The target is a DUF721 domain-containing protein from Burkholderiales.

Target sequence: MIPLEQAVRASTVLSAITQRVAQSQQLLQLTLPLLPPTLRDQVAAGPLDDGVWCVLVNNPAASSKLRQLAPTLLQALQSSGQPVASLRIKVRQHAAG

Starting antibody Fv, numbered sequentially along each chain: VH: QVQLVQSGAEVKKPGSSVKVSCKASGGLSDNYIFSWVRQAPGQGLEWMGWILPLYRETNYAQKFQGRVIITADESSNTAYMELNSLKSEDTAVYYCAKTDLGGFGPLSPHFSLYLEIWGQGTMVTVSS VL: DIVLTQTPLSLPVSLGDQASISCRSSQSLVDKDGNNSLHWYLQKPGQSPKLLIYKASNRFSGVPDRFSGSGSGTDFTLKISRVEAEDLGVYFCSQSTLGLIGTFGAGTKLELK

The predicted pose of the binder on its target:
Amino acid sequence: MIPLEQAVRASTVLSAITQRVAQSQQLLQLTLPLLPPTLRDQVAAGPLDDGVWCVLVNNPAASSKLRQLAPTLLQALQSSGQPVASLRIKVRQHAAG
Amino acid sequence: QVQLVQSGAEVKKPGSSVKVSCKASGGLSDNYIFSWVRQAPGQGLEWMGWILPLYRETNYAQKFQGRVIITADESSNTAYMELNSLKSEDTAVYYCAKTDLGGFGPLSPHFSLYLEIWGQGTMVTVSS
Amino acid sequence: DIVLTQTPLSLPVSLGDQASISCRSSQSLVDKDGNNSLHWYLQKPGQSPKLLIYKASNRFSGVPDRFSGSGSGTDFTLKISRVEAEDLGVYFCSQSTLGLIGTFGAGTKLELK
């Protein structure tokens, strides 16, 4: 691999992860006003892949609440022009001591 | 406490490949970066690359580009490093290590990758 | 690549001495948020490295307060106020970010006189 090709790859990886994180955070910010205050502290943005936005939640109860809100969140995101077709809700596995 | 347990020592011939595993125990979060670092006998430490499993993003040091593949299996909390076309100078202890991302605040190119937890190391010996 | 130059490479001490280790970077390590992306590790004989100090001056969990880090930009220092036997080993400085693959200094061996 010549040095130029490696420099382009490093730049491409940097650009890709930066864009993906920024998009993920924008989706979260658009949805926060629609969440009950107690739920806002229990959700985190994950990646958007192929129209599926991954949202991370701290526990199964938060997952159930978020799932009930999913149609409302999707409509808001789509009305804002975001390329989100569905949500995937994943319960975070925190490091256990 | 989170621990990283690596696969056992390996003896390889030049031209072959090795795949080292690194299993996290203690309830690993998706919010970690796995890094691979090696140390040749009597030598210093050398970064090989990292993987961010949640986003399926990897980055490799230029020296290893084209020879190293870093992967992760989120269901088993295991990261892997495969090094191909082995040479005698690849004889080293291979370490995995983790950086905790914390919450999902904005990531940036300047985000520090300080290595909080290290595996025990895997000795790979390449000899003819 | 960012080159980290550690001095000294070997530091003989007596127990109870103060020890000081320097790490100099070929480029400034201050980021846009004011953080210095410079970290210190200790590798004891036969063991994996362990994190001591992150972002120039922050002690990692469980690290005794006799360890302190300082410096900014290109010049960084690790100090041990009173060396104990458990502090012997090789100290590495390192820099690393998502945007750049990390590098390590060559190491400083802290050993008894």

Every structure and outcome here comes from computation, and none has been measured in an experiment.

## Candidate 1

Heavy N31, in CDR-H1, only grazes target L56 and R92. True or false: heavy N31D would outperform the starting design in predicted binding.

Prediction: False, the two roughly tie. The aspartate brushes target R92 and H94 without forming a salt bridge, which may be why its charge adds little. The starting design remains the current lead.

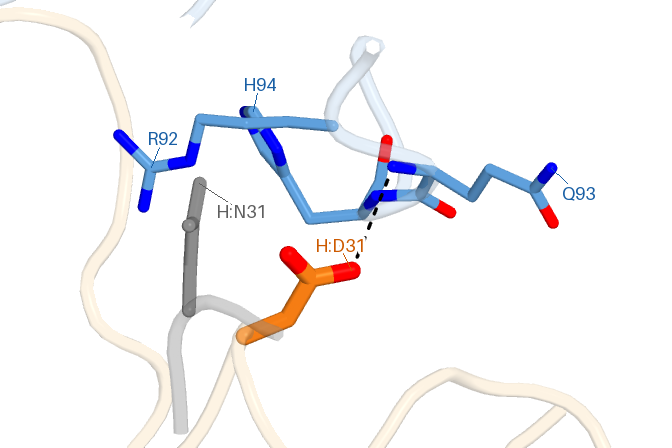
Heavy N31D near target R92, Q93 and H94, with the old side chain gray, the new one orange and the target blue. The close-ups each come from a single predicted structure, whose polar contacts are dashed; some don't hold up in repeat predictions, and the text doesn't count them.

## Candidate 2

Heavy G27 and S29 skim the target's tail around Q93, while heavy P109, in CDR-H3, rests against target L14. Does heavy G27R/S29E/P109E retain, exceed or fall short of the current lead's modelled binding?

Prediction: It falls short. The CDR-H1 pair still only skims the tail, heavy E109 makes no steady contact, and the pose shifts. Charge beside a hydrophobic leucine may be unfavorable, though any of the swaps could be responsible.

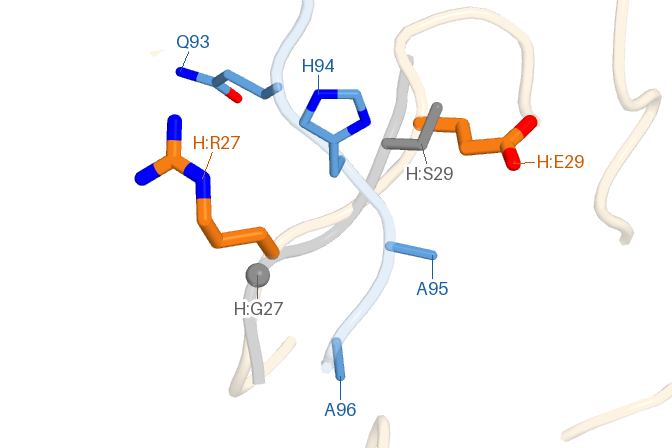
Heavy G27R/S29E beside target Q93 to A96.

## Candidate 3

In CDR-H3, heavy G103 and P106 barely reach target R92 and V21, respectively. Heavy F104 packs against target A44, L56 and R92 and makes a backbone hydrogen bond with Q25. Suppose your budget covers only predicted improvements: does heavy G103L/F104E/P106L qualify?

Prediction: It qualifies; binding goes up, and this becomes the current lead. Heavy E104 has no steady contact, but heavy L103 and L106 settle against helical target residues Q25 and V21, and heavy D30 gains target L56. The leucines' nonpolar packing plausibly outweighs the lost aromatic contacts, though no swap can be credited alone.

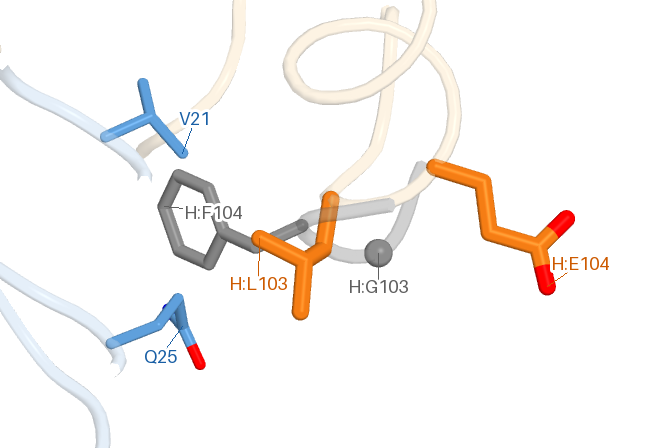
Heavy G103L/F104E with target V21 and Q25.

## Candidate 4

Heavy Y55, in CDR-H2, lies against target R20, V21 and P47, with a backbone hydrogen bond to R20. Does heavy Y55M weaken predicted binding?

Prediction: Yes, greatly. Methionine keeps the same partners, and heavy D30 leaves target L56, which hardly explains so large a drop. A flat, rigid ring may fill this space between helix and strand better than a flexible chain.

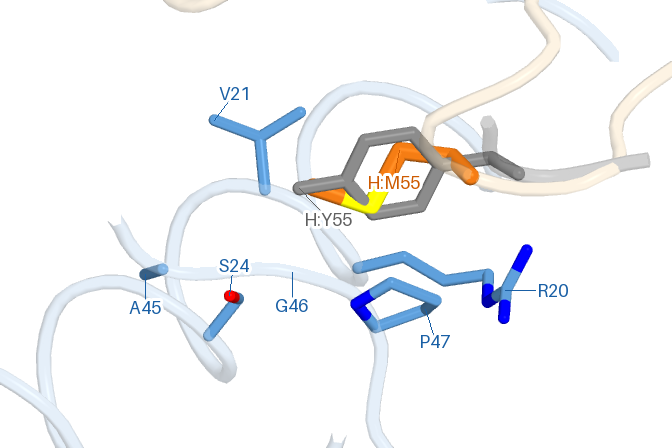
Heavy Y55M among target R20, V21 and P47.

## Candidate 5

Next to heavy Y55 and its contacts with target R20, V21 and P47, heavy E57 salt-bridges R20 and leans on I17. Heavy H110 has no steady partner. Does heavy Y55T/E57A/H110W do anything to modelled binding?

Prediction: Yes, it weakens it severely. No reliable pose emerges, so new contacts cannot be read. Removing both the ring and the acid that engage target R20 is a likely cause.

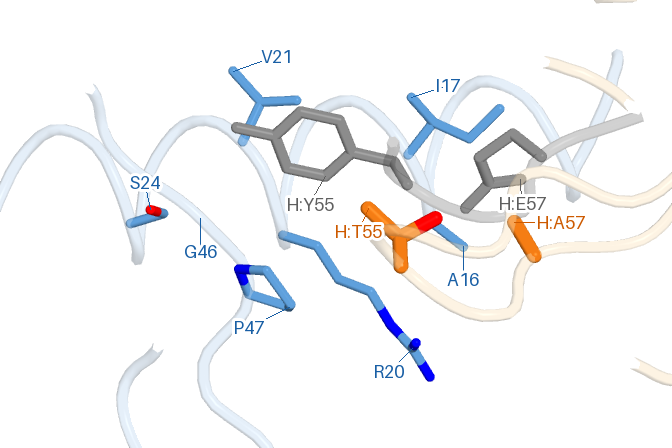
Heavy Y55T/E57A near target I17, R20, V21 and P47.

## Candidate 6

Heavy G27 just reaches target A95. True or false: heavy G27N would beat the current lead in predicted binding.

Prediction: False, they come out about level, and the current lead stays. Asparagine packs against target H94 and A95, but this tail is probably too mobile to reward extra contact.

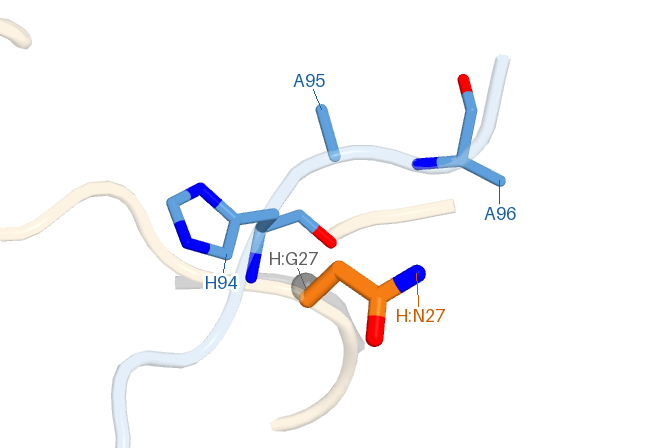
Heavy G27N beside target H94, A95 and A96.

## Candidate 7

Heavy L103 and L106 sit on target Q25 and V21, and light G99, in CDR-L3, grazes target A10 and L14. Does heavy L103R/L106V with light G99W retain, exceed or fall short of the current lead's computed binding?

Prediction: It falls short. The pose moves: valine still holds target V21, but arginine trades target Q25 for glancing contact with D41 and A44, and tryptophan only brushes target R9 to S11. The lost leucine packing may matter, though the swaps cannot be separated.

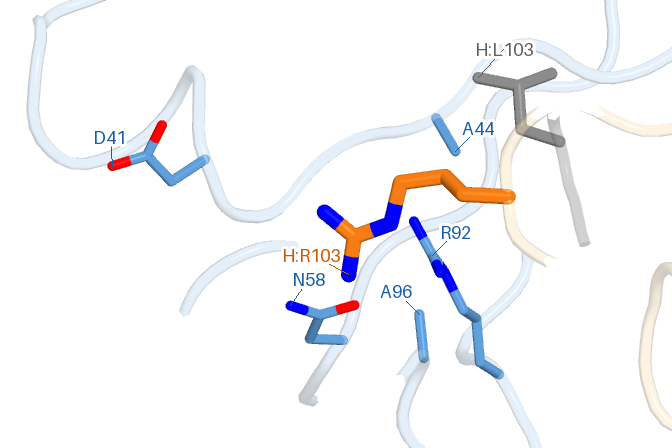
Heavy L103R near target D41, A44 and R92.

## Candidate 8

Heavy L54, in CDR-H2, packs against target P47. If only predicted gains are worth paying for, does heavy L54F qualify?

Prediction: It doesn't; binding goes down. Phenylalanine reaches further, touching target G46, P47, C54 and L56, so the contacts do not explain the loss. Perhaps the ring fits these strands awkwardly.

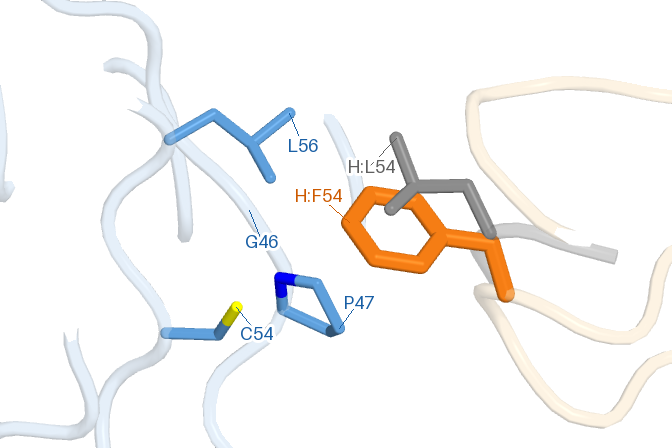
Heavy L54F against target G46, P47, C54 and L56.

## Candidate 9

Heavy L106 rests on target V21. Does heavy L106Y weaken modelled binding?

Prediction: Yes, it does. Tyrosine finds no steady contact, and the pose shifts. This small hydrophobic patch seems to suit an aliphatic side chain better than a long ring with a polar tip.

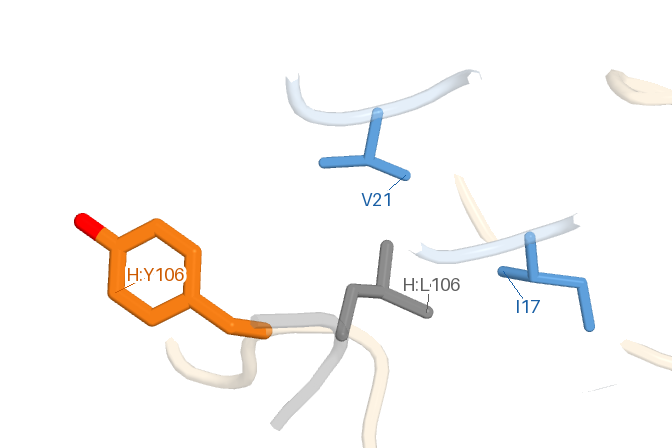
Heavy L106Y near target I17 and V21.

## Candidate 10

Heavy Y55 bridges target R20 and V21 on the helix and P47 on the strand. Does heavy Y55E do anything to predicted binding?

Prediction: Yes, it weakens it sharply, leaving no dependable pose. Glutamate could in principle pair with target R20, but, as with methionine and threonine, the missing ring is the likelier story.

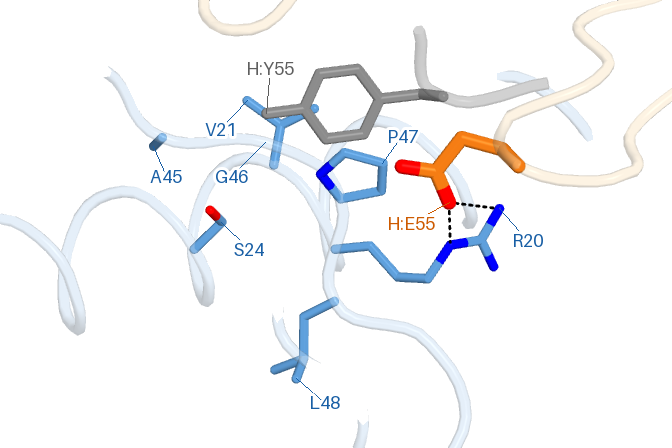
Heavy Y55E near target R20, V21 and P47.

## Candidate 11

Heavy G27 and L28 lightly touch target A95 and Q93, and heavy L106 covers target V21. True or false: heavy G27D/L28F/L106I would outperform the current lead in computed binding.

Prediction: False, it underperforms. Isoleucine keeps target V21 and aspartate still grazes A95, but phenylalanine has no steady partner, and heavy D30 loses target L56. A disturbed CDR-H1 or isoleucine's different branching could be responsible.

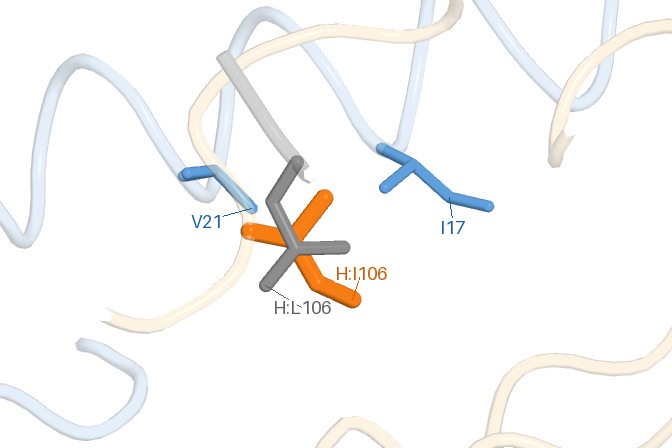
Heavy L106I beside target I17 and V21.

## Candidate 12

Heavy L103 packs against target Q25. Does heavy L103T retain, exceed or fall short of the current lead's predicted binding?

Prediction: It falls short. Threonine makes no steady contact, and heavy L106 also comes off target V21. This lone swap suggests that leucine's nonpolar bulk helps seat the loop on the helix.

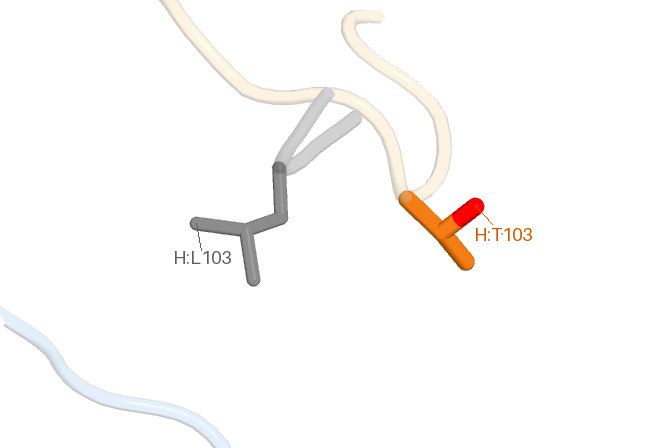
Heavy L103T, with no target residue close enough to draw.

## Candidate 13

Heavy L28 grazes target Q93, heavy L107 packs against target V21, and light L100 against target A10. On a budget reserved for predicted improvements, does heavy L28K/L107A with light L100Y qualify?

Prediction: It doesn't; binding drops. Lysine still grazes target Q93, alanine barely reaches Q25, and tyrosine moves to A7. In the shifted pose, heavy P109 gains target T18, but heavy D30 and W50 lose target L56 and V13. Giving up both leucine contacts on the helix is a plausible cause.

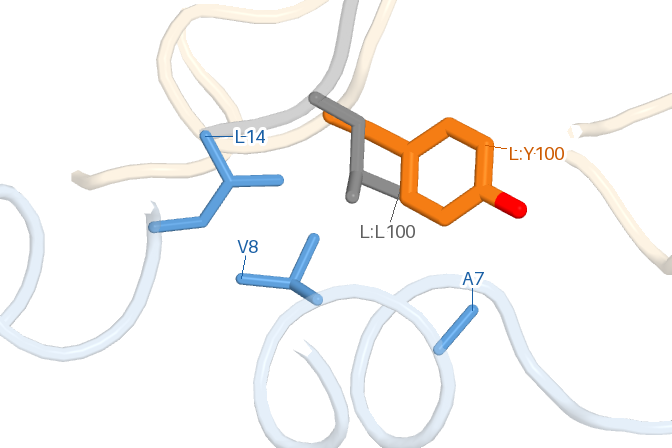
Light L100Y near target A7, V8 and L14.

## Candidate 14

Heavy P109 lies against target L14. Does heavy P109G weaken modelled binding?

Prediction: No, it strengthens it, and this becomes the current lead. Heavy G109 and L106 both make backbone hydrogen bonds with target T18, and heavy Y55 adds target G46. Glycine is flexible and, unlike proline, has a backbone NH, so it probably lets the loop settle closer to the helix.

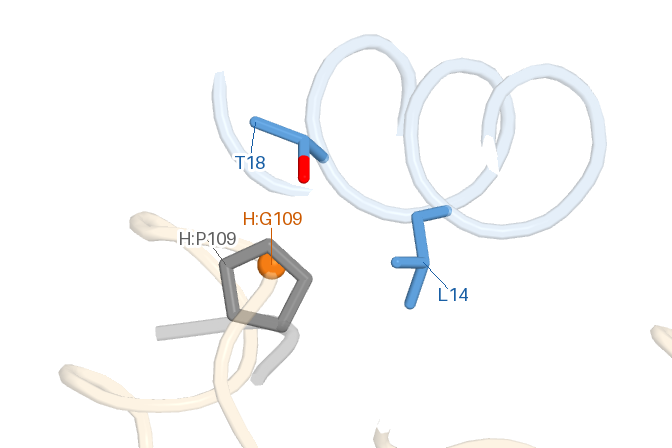
Heavy P109G beside target L14 and T18.

## Candidate 15

Heavy N31 now has no steady contact, heavy L52 packs against target I17, and light L100 against target A10. Does heavy N31D/L52I with light L100T do anything to predicted binding?

Prediction: Yes, it weakens it. Aspartate brushes target R92 and isoleucine keeps I17, but threonine lets go of A10. Heavy Y55 loses target G46, and heavy G109 its bond to target T18. Since heavy N31D was neutral earlier, suspicion falls on the two leucine swaps.

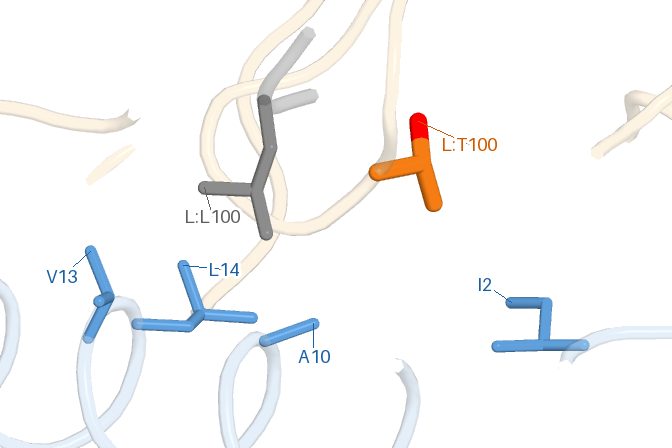
Light L100T near target A10, V13 and L14.

## Candidate 16

Heavy L28 barely meets target Q93 and H94. True or false: heavy L28S would outdo the current lead in modelled binding.

Prediction: False, they roughly tie, so the swap is not kept. Serine skims the same residues, suggesting that this position contributes little. Heavy G109 loses its hydrogen bond to target T18, so that bond alone may not explain glycine's advantage.

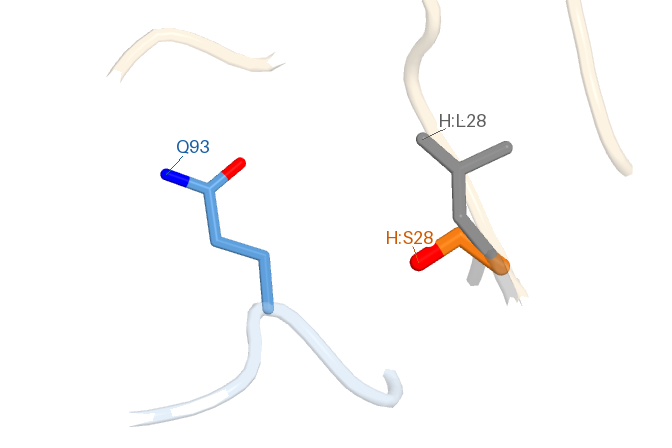
Heavy L28S near target Q93.

## Candidate 17

Heavy Y55 engages target R20, V21, G46 and P47, heavy L107 covers target V21 and A22, and heavy G109 hydrogen-bonds to target T18. Does heavy Y55L/L107I/G109A retain, exceed or fall short of the current lead's predicted binding?

Prediction: It falls far short, with no trustworthy pose. Every replacement of heavy Y55 has fared this badly, making the lost tyrosine the main suspect, though the other swaps may contribute.

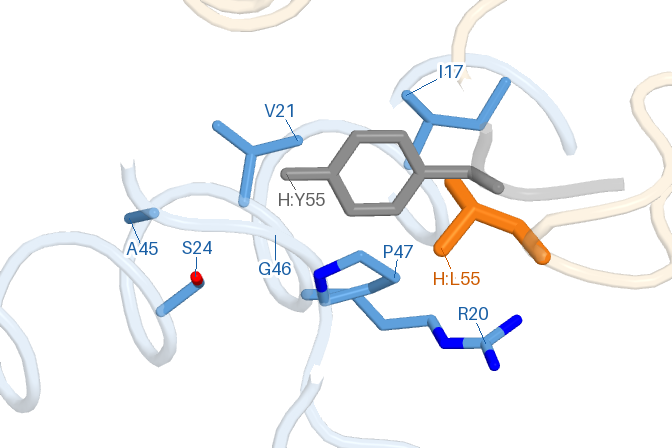
Heavy Y55L near target R20, V21, G46 and P47.

## The best design and its target

The best design carries heavy G103L/F104E/P106L/P109G, from candidates 3 and 14. It is predicted to bind far better than the starting design, with a confidently modelled interface.

Final sequence: VH: QVQLVQSGAEVKKPGSSVKVSCKASGGLSDNYIFSWVRQAPGQGLEWMGWILPLYRETNYAQKFQGRVIITADESSNTAYMELNSLKSEDTAVYYCAKTDLGLEGLLSGHFSLYLEIWGQGTMVTVSS VL: DIVLTQTPLSLPVSLGDQASISCRSSQSLVDKDGNNSLHWYLQKPGQSPKLLIYKASNRFSGVPDRFSGSGSGTDFTLKISRVEAEDLGVYFCSQSTLGLIGTFGAGTKLELK

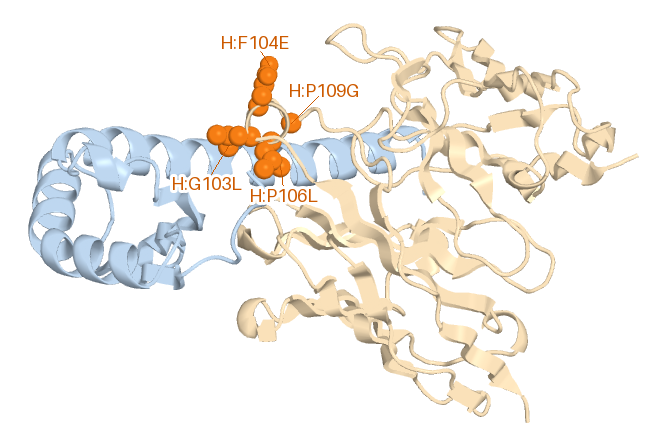
The final complex, target pale blue and binder pale orange, with side chains that differ from the start as orange spheres.

Above all, the predictions favor tyrosine at heavy 55, between target R20, V21 and P47. Along the helix, they favor leucine at heavy 103 against target Q25, leucine at heavy 106 against target V21, and glycine at heavy 109 beside target T18. On the strand, leucine suits heavy 54 better than phenylalanine.

Other contacts appear worth keeping, though none was tested alone. Leucines at heavy 52, heavy 107 and light 100, with heavy W50 and F111, cover the helix's hydrophobic face from target A10 to A22. Acidic heavy D30, E57 and E74 pair with target R92, R20 and K90, respectively.

The predictions argue against replacing heavy Y55, putting larger rings at heavy 54 or 106, or shrinking heavy L103 to a polar residue. Swaps facing the target's tail at heavy 27, 28 and 31 bring no predicted gain.